The binder covers a surface of a Bacillota acylphosphatase that runs from the end of a helix, through a short loop, and along an exposed β-strand. The binder is a 123-residue nanobody, and each chain is numbered sequentially, without an antibody numbering scheme. All structures and binding effects described here are computed, not measured.

Target sequence: MMKRVNIEIFGRVQGVGFRYYSTQKANKLNISGWVTNRIDGSVEIDAQGEEKSIEKFIEWTKSGPSYARVDNINIKEKEIKDLENHEFNIR

Starting design: EVQVVESGGGLVQPGGSLRLSCAASGFTFNRKNRVVAWYRQAPGNQHERVAIISSDSDTDYPDSVKGRFTISRDNAKNTGYLQMNSLKSEDTAVYYCARESVSRNSITIRLYWGQGTQVTVSS

Computed backbone of the complex, before any changes:
């Protein structure tokens, strides 16, 4: 069963490899979407994949890379997109 | 009000052991497994995660402590633990525990951090 989420991650989360490790994790879980650094210092992720894979991905974002400090995560479920290709990109 | 309190730190000789505890209070009662993570920071160094246990009970450790540190939790006591064996001078740091807040209806996940407990490994 497919699920799509938008994840906003707050804390000391930029400059710690969050975007790089998000891509690695998403590829292992067959998740499509993107990750970006926001101007406010947060990291934003749009992720779509199997429901259990999305749950595992969200679990990982609670801590992120070892040098990250995650204080707060906002999660919004979104409507599934029809995707022709599976890709997870830094944006 | 949520509170996270670390304890069990102290002075220990190289090769020794310590067990850190991470008690949380002020949570709405819930029996679901929650993320527990341990971090450390020595003077002049960046904050480093040394152990994490996920909701599914998967654990992860960096190479610097793998095989020496073991994270666990007791959900009935709302307490996380870090067993530290074969301690080295490099392990000297303030150790902090992070606890996931309990919420059934929130789209927000919050991580709460304690004040830390000092671990000093010195001959």
């Amino acid at each position: 069963m497919m699920k799509r989420v938008n994840i906003e991650i707050f804390g000391r989360v930029q400059g710690v490899g969050f975007r790089y490790y998000s891509t690695q994790k998403a590829n292992k879980l067959n998740i499509s979407g993107w990750v970006t650094n926001r101007i406010d210092g947060s990291v934003e992720i749009d992720a779509q994949g199997e429901e259990k894979s999305i749950e595992k991905f969200i679990e990982w974002t609670k801590s992120g890379p070892s040098y990250a400090r995650v204080d707060n995560i906002n999660i919004k479920e979104k409507e599934i997109k029809d995707l022709e290709n599976h890709e997870f990109n830094i944006r | 009000e949520v509170q996270v309190v670390e304890s069990g730190g102290g002075l220990v000789q190289p090769g020794g052991s310590l067990r850190l505890s991470c008690a949380a209070s002020g949570f709405t009662f819930n029996r679901k497994n929650r993320v527990v993570a341990w971090y450390r920071q020595a003077p002049g160094n960046q904050h480093e995660r040394v152990a994490i246990i996920s909701s599914d009970s998967d654990t992860d450790y960096p190479d610097s402590v793998k095989g020496r540190f073991t994270i666990s939790r007791d959900n009935a006591k709302n307490t996380g633990y870090l067993q530290m064996n074969s301690l080295k001078s490099e392990d000297t740091a303030v150790y902090y525990c992070a606890r996931e807040s309990v919420s059934r209806n929130s789209i927000t996940i919050r991580l709460y951090w304690g004040q830390g407990t000092q671990v000093t490994v010195s001959s």

In the starting design, CDR3 pairs with the target strand through backbone hydrogen bonds from binder I107, I109 and L111 to target I75, I73 and D71, respectively. At the helix, binder S55 hydrogen-bonds to target E59, and binder E100 forms a salt bridge with target K62. From the framework, R49 contacts target S63, G64 and S66, and W113 rests against target R69. Each variant is compared with the working design, the best one up to that point.

## Variant 1: V35D

Predicted binding to the target is reduced after V35D. The CDR1 valine lies just within reach of target E59 and K62, whereas aspartate makes no lasting contact. Binder R49 also loses its contacts with target G64 and S66, although binder Y39 now meets target S63. A carboxylate is plausibly a poor substitute for a nonpolar group so near the acidic E59.

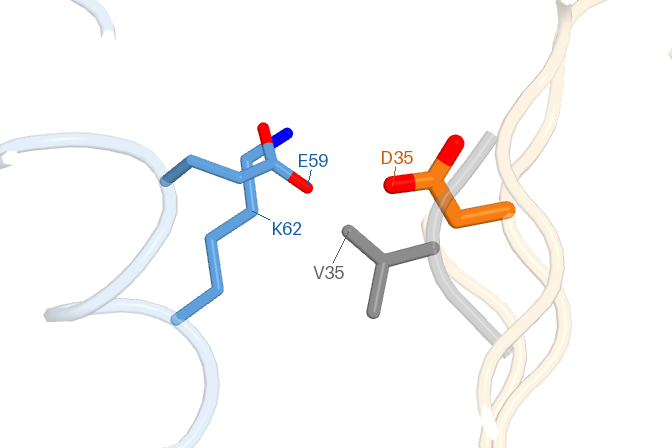
V35D beside target E59 and K62, with the old side chain in gray, the new one in orange and target residues in blue. These views use one predicted model apiece and draw its polar contacts as dashes; only those that persist from model to model count as bonds in the text.

## Variant 2: T108Y

With T108Y, the binder is predicted to bind about as strongly as before. The CDR3 threonine hydrogen-bonds to target N74, and tyrosine instead lies against that residue. One interaction appears to compensate for the other, and the edit is not kept.

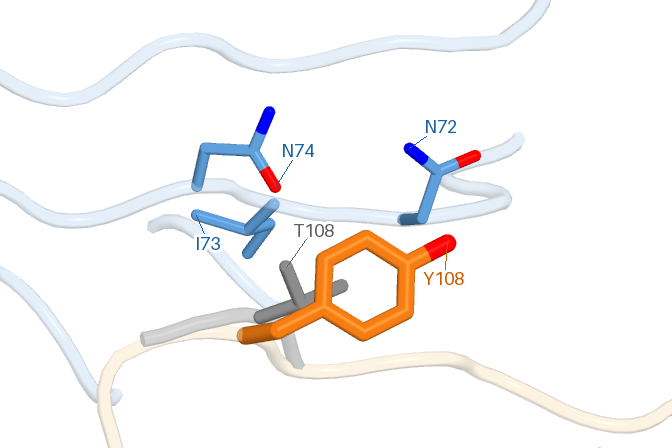
T108Y with target N72, I73 and N74.

## Variant 3: S55I

S55I is expected to compromise binding. The CDR2 serine hydrogen-bonds to target E59, which an isoleucine side chain cannot do. The variant cannot be placed reliably on the target, so the lost bond is only a possible explanation. Serine stays.

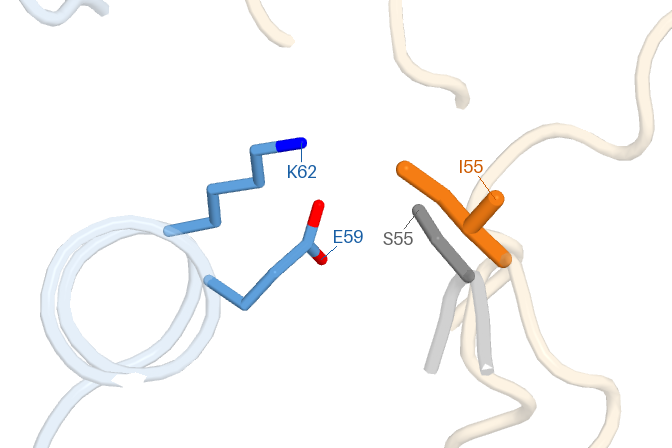
S55I with target E59 and K62.

## Variant 4: D56F

With D56F, predicted binding goes up. The CDR2 aspartate has no persistent target contact, while phenylalanine packs against target E59. The edit may help both by covering the nonpolar stem of that glutamate and by removing a nearby negative charge. This variant becomes the working design.

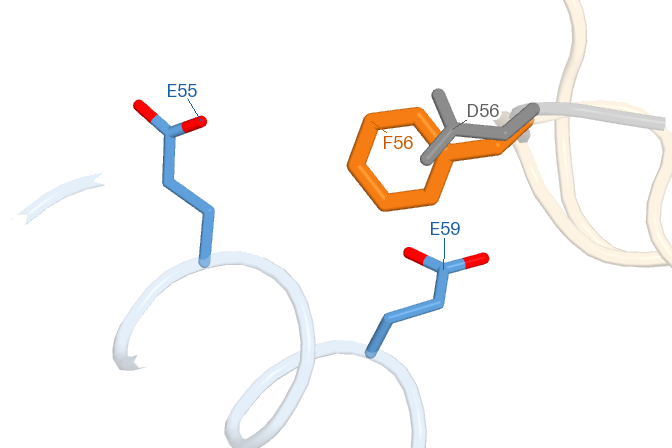
Binder edit D56F with target E55 and E59.

## Variant 5: T108S

Computed binding is essentially unchanged after T108S. Serine preserves the threonine's hydrogen bond to target N74 and adds one to target N72, while binder R49 loses its packing against target S63. As with tyrosine, altered contacts at this position bring no net benefit, and threonine is retained.

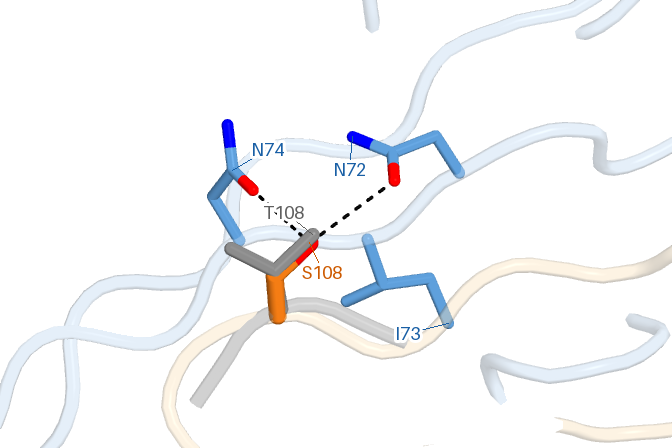
T108S alongside target N72, I73 and N74.

## Variant 6: I52S

A binder carrying I52S is predicted to bind less strongly. The CDR2 isoleucine only grazes target S63, and serine has no stable contact. Elsewhere, binder R49 loses a hydrogen bond to target S63, binder S54 stops packing against target E59, and binder E100 comes close to the like charge of E59. These shifts suggest that the isoleucine, which is retained, helps position its neighbors.

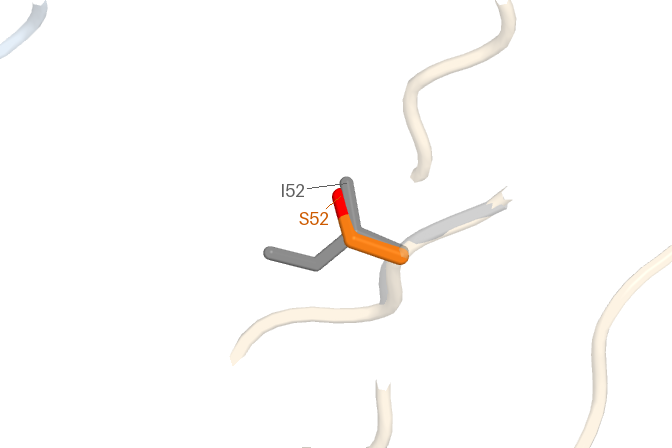
I52S, with the earlier binder superimposed on the new pose and no target residue near enough to draw.

## Variant 7: L111T

L111T is expected to impair binding severely. The CDR3 leucine packs against target V70 and D71 and shares a backbone hydrogen bond with D71. No dependable pose emerges for the variant, so its contacts are unknown. Threonine is shorter and more polar, and probably cannot cover this part of the strand as leucine does.

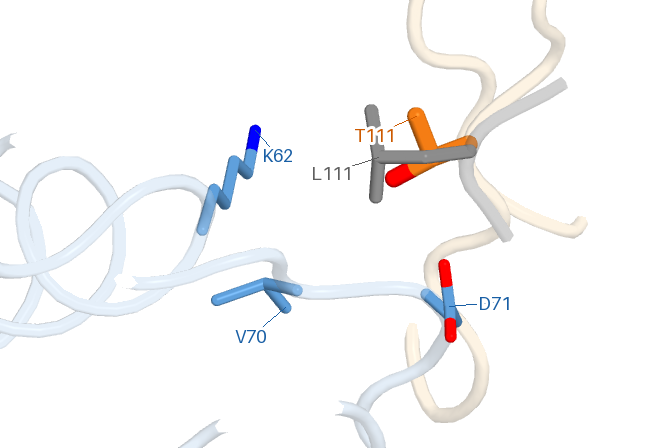
L111T with target K62, V70 and D71.

## Variant 8: L111F

Predicted binding rises with L111F. Phenylalanine keeps the leucine's packing against target V70 and D71 and the backbone bond to D71, and also reaches target K62. Binder I109 gains packing against target I73, while binder R49 gives up a hydrogen bond to target S63. Taken with the threonine result, this suggests that a large hydrophobic group suits the space between strand and helix. L111F joins D56F in the working design.

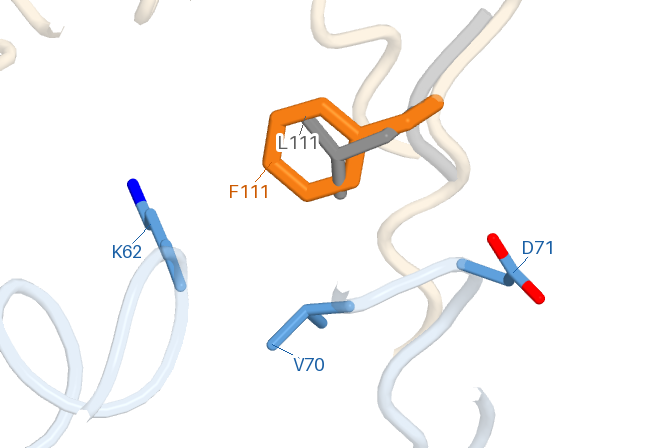
L111F alongside target K62, V70 and D71.

## Variant 9: E100A

Modelled binding is greatly reduced after E100A. The CDR3 glutamate both packs against target K62 and forms a salt bridge with it, and alanine does neither. The backbone of binder K32 picks up a hydrogen bond to that lysine, and binder R110 loses its packing against target N72. The new bond apparently cannot replace the charge pair, and glutamate stays.

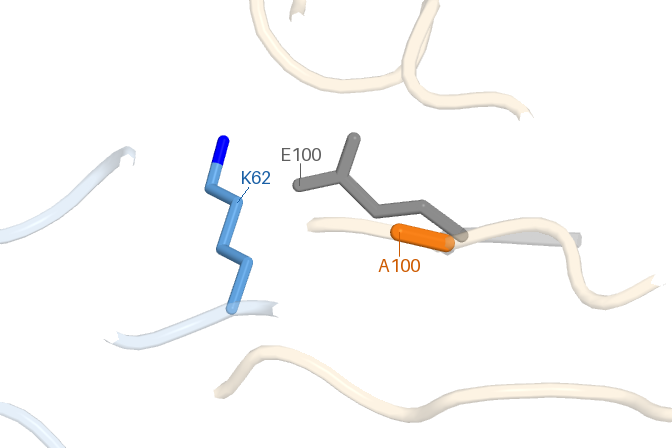
E100A with target K62.

## Variant 10: I109V

With I109V, the binder is predicted to hold the target less tightly. The CDR3 isoleucine touches both K62 on the target helix and I73 on the target strand. Valine keeps the packing and backbone bond with I73 but no longer reaches K62. Being one carbon smaller, it seems too short to span the two.

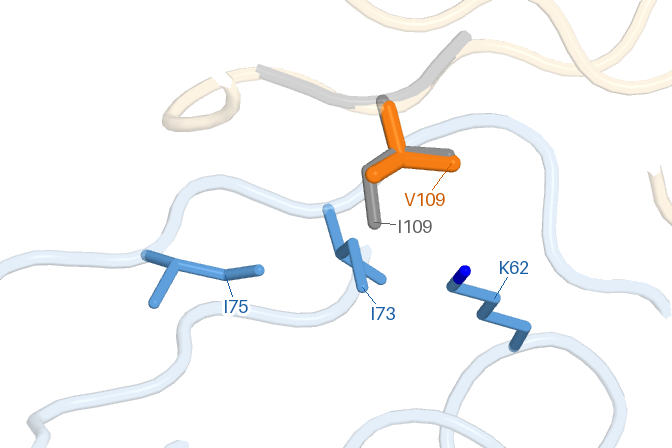
I109V with target K62, I73 and I75.

## Variant 11: I109L

I109L is expected to weaken binding greatly. Like isoleucine, leucine packs against target K62 and I73 and makes the backbone bond to I73. Binder R49 trades a hydrogen bond to the backbone of target P65 for one to target S63. These contacts do not explain so large a loss. Leucine lacks the β-branching that favors an extended strand, which may contribute.

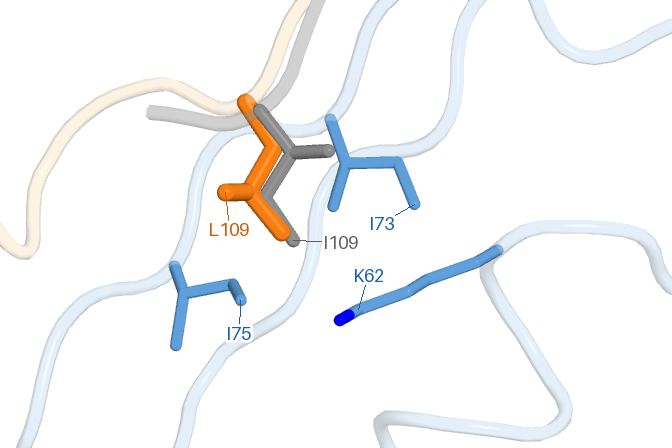
I109L alongside target K62, I73 and I75.

## Variant 12: I109F

Predicted binding goes down with I109F. Phenylalanine preserves the isoleucine's contacts with target K62 and I73 and extends to target I75, so the contacts again leave the result unexplained. With a smaller, an isomeric and a larger side chain all faring worse, the position appears to depend on shape as well as hydrophobicity. Isoleucine remains.

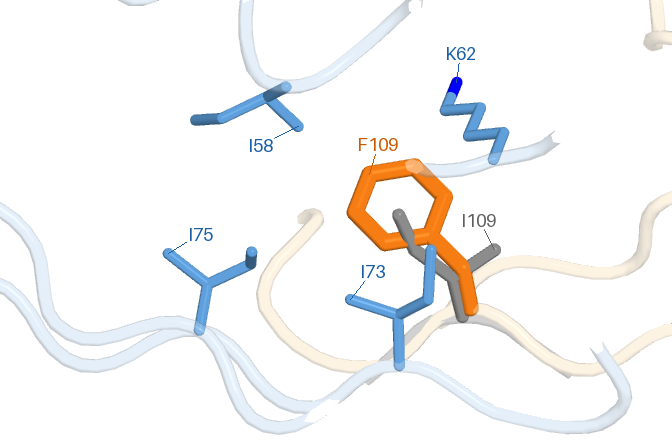
I109F with target I58, K62, I73 and I75.

## Variant 13: E100R

Computed binding is sharply reduced after E100R. The edit replaces the salt-bridge partner of target K62 with another positive charge, and the variant has no reliable pose. Repulsion is plausible, but the large loss with alanine suggests that removing the glutamate is already costly.

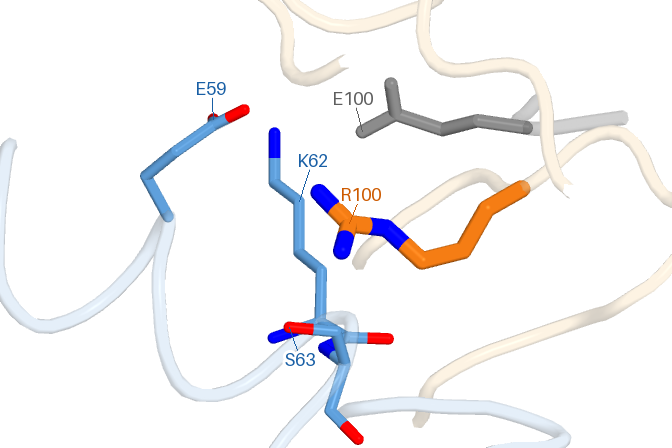
E100R, superimposed on the earlier design's pose, with target E59, K62 and S63.

## Variant 14: S55E

A binder carrying S55E is predicted to bind more weakly. Serine hydrogen-bonds to target E59 through both backbone and side chain. Glutamate keeps the backbone bond, packs against E59 and forms a salt bridge with target K62, but loses the side-chain bond and brings two negative charges together. Binder R110 also stops packing against target N72. The costs seem to outweigh the added salt bridge.

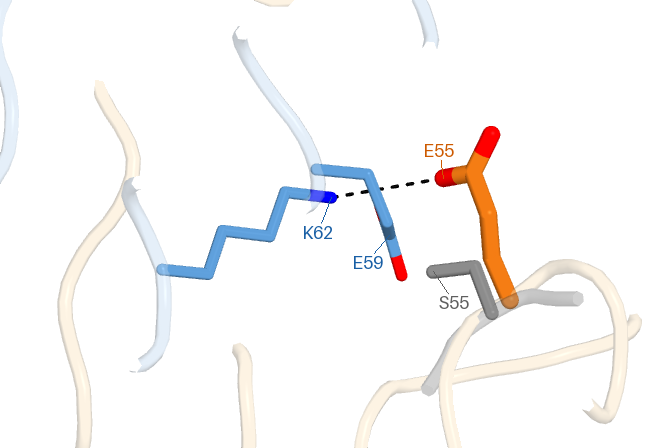
Binder edit S55E with target E59 and K62.

## Variant 15: S55N

S55N is expected to diminish binding. Asparagine rests against target E59 and hydrogen-bonds to target K62, but both of the serine's bonds to E59 disappear. Binder R49 loses its bond to the backbone of target P65, and binder R110 switches from packing to hydrogen bonding at target N72. Since a neutral polar replacement also falls short, the small hydroxyl of serine probably fits E59 particularly well.

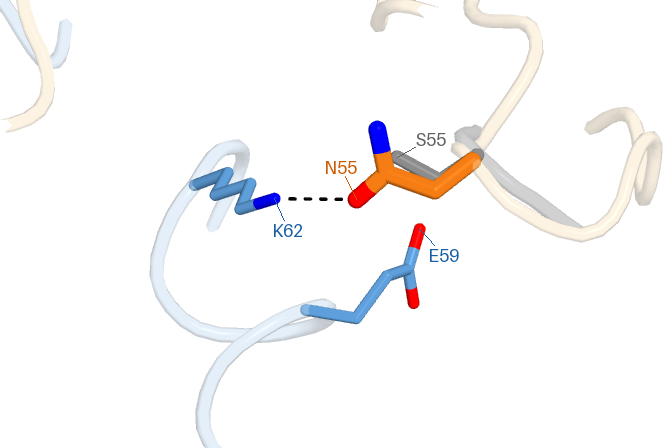
S55N alongside target E59 and K62.

## Variant 16: V35D

When V35D is made in the working design that carries D56F and L111F, predicted binding falls steeply. Valine still only brushes target E59 and K62, and the aspartate variant cannot be positioned with confidence. The loss in both backgrounds suggests that a negative charge is poorly accommodated here, despite the valine's slight contact.

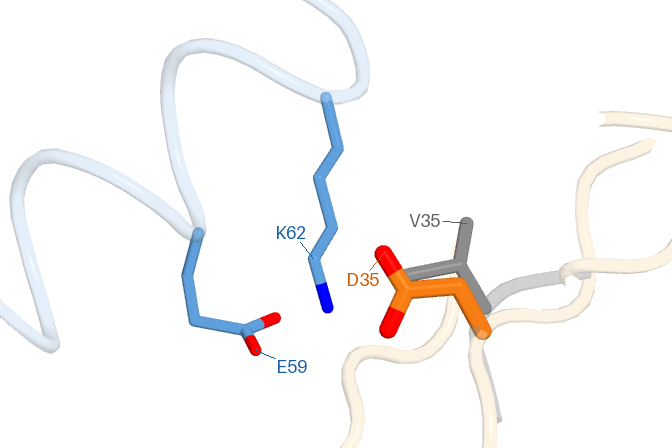
V35D with target E59 and K62.

## Variant 17: I107L

Predicted binding is improved after I107L. The CDR3 isoleucine engages target I75 only through a backbone hydrogen bond. Leucine keeps that bond and adds packing against I75, while binder R110 loses its packing against target N72. Branching farther from the backbone may help leucine reach this nonpolar partner. The edit enters the working design.

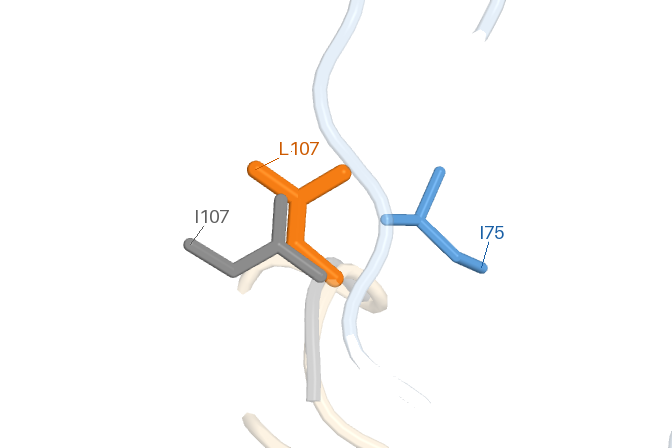
I107L with target I75.

## Final design

The best design overall combines D56F, I107L and L111F. It is predicted to bind far better than the starting design, and its interface is modelled with moderate confidence.

Final sequence: EVQVVESGGGLVQPGGSLRLSCAASGFTFNRKNRVVAWYRQAPGNQHERVAIISSFSDTDYPDSVKGRFTISRDNAKNTGYLQMNSLKSEDTAVYYCARESVSRNSLTIRFYWGQGTQVTVSS

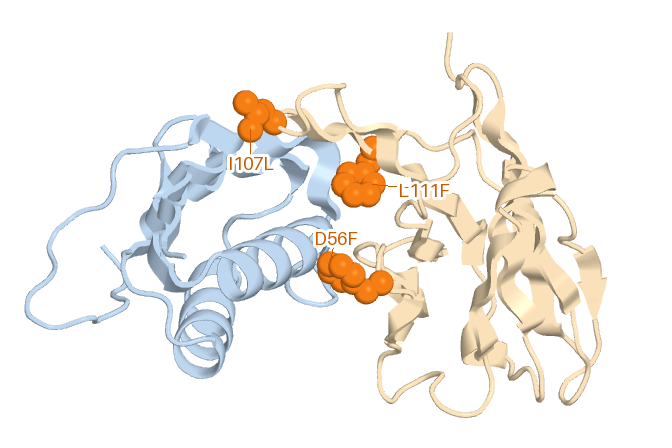
The whole final complex, with the target in pale blue, the binder in pale orange and the side chains changed by D56F, I107L and L111F as orange spheres.

## What this target wants from a binder

Along the target strand, the predictions favor a CDR3 that pairs backbone to backbone with D71, I73 and I75 and presents hydrophobic side chains at alternating positions. Among those tried, the preferred binder residues are leucine at 107, isoleucine at 109 and phenylalanine at 111, the last two also reaching target K62. Binder position 108 accepts threonine, serine or tyrosine about equally.

At the helix, they favor binder E100 as the charge partner of target K62, with the small hydroxyl of binder S55 and the aromatic ring of binder F56 against target E59. Nonpolar V35 and I52 of the binder appear worth keeping despite little direct contact. In the final model, framework R49 holds target residues S63 to S66, binder Q46, H47 and E48 together meet target R12, Y67 and R69, and binder W113 covers target R69 and D71, although no variant tests these framework positions.

The predictions disfavor removing or reversing the charge at binder position 100, a small polar residue at 52 or 111, aspartate at 35, and larger side chains at 55. They also disfavor seemingly conservative hydrophobic swaps at 109, even when the contacts look intact.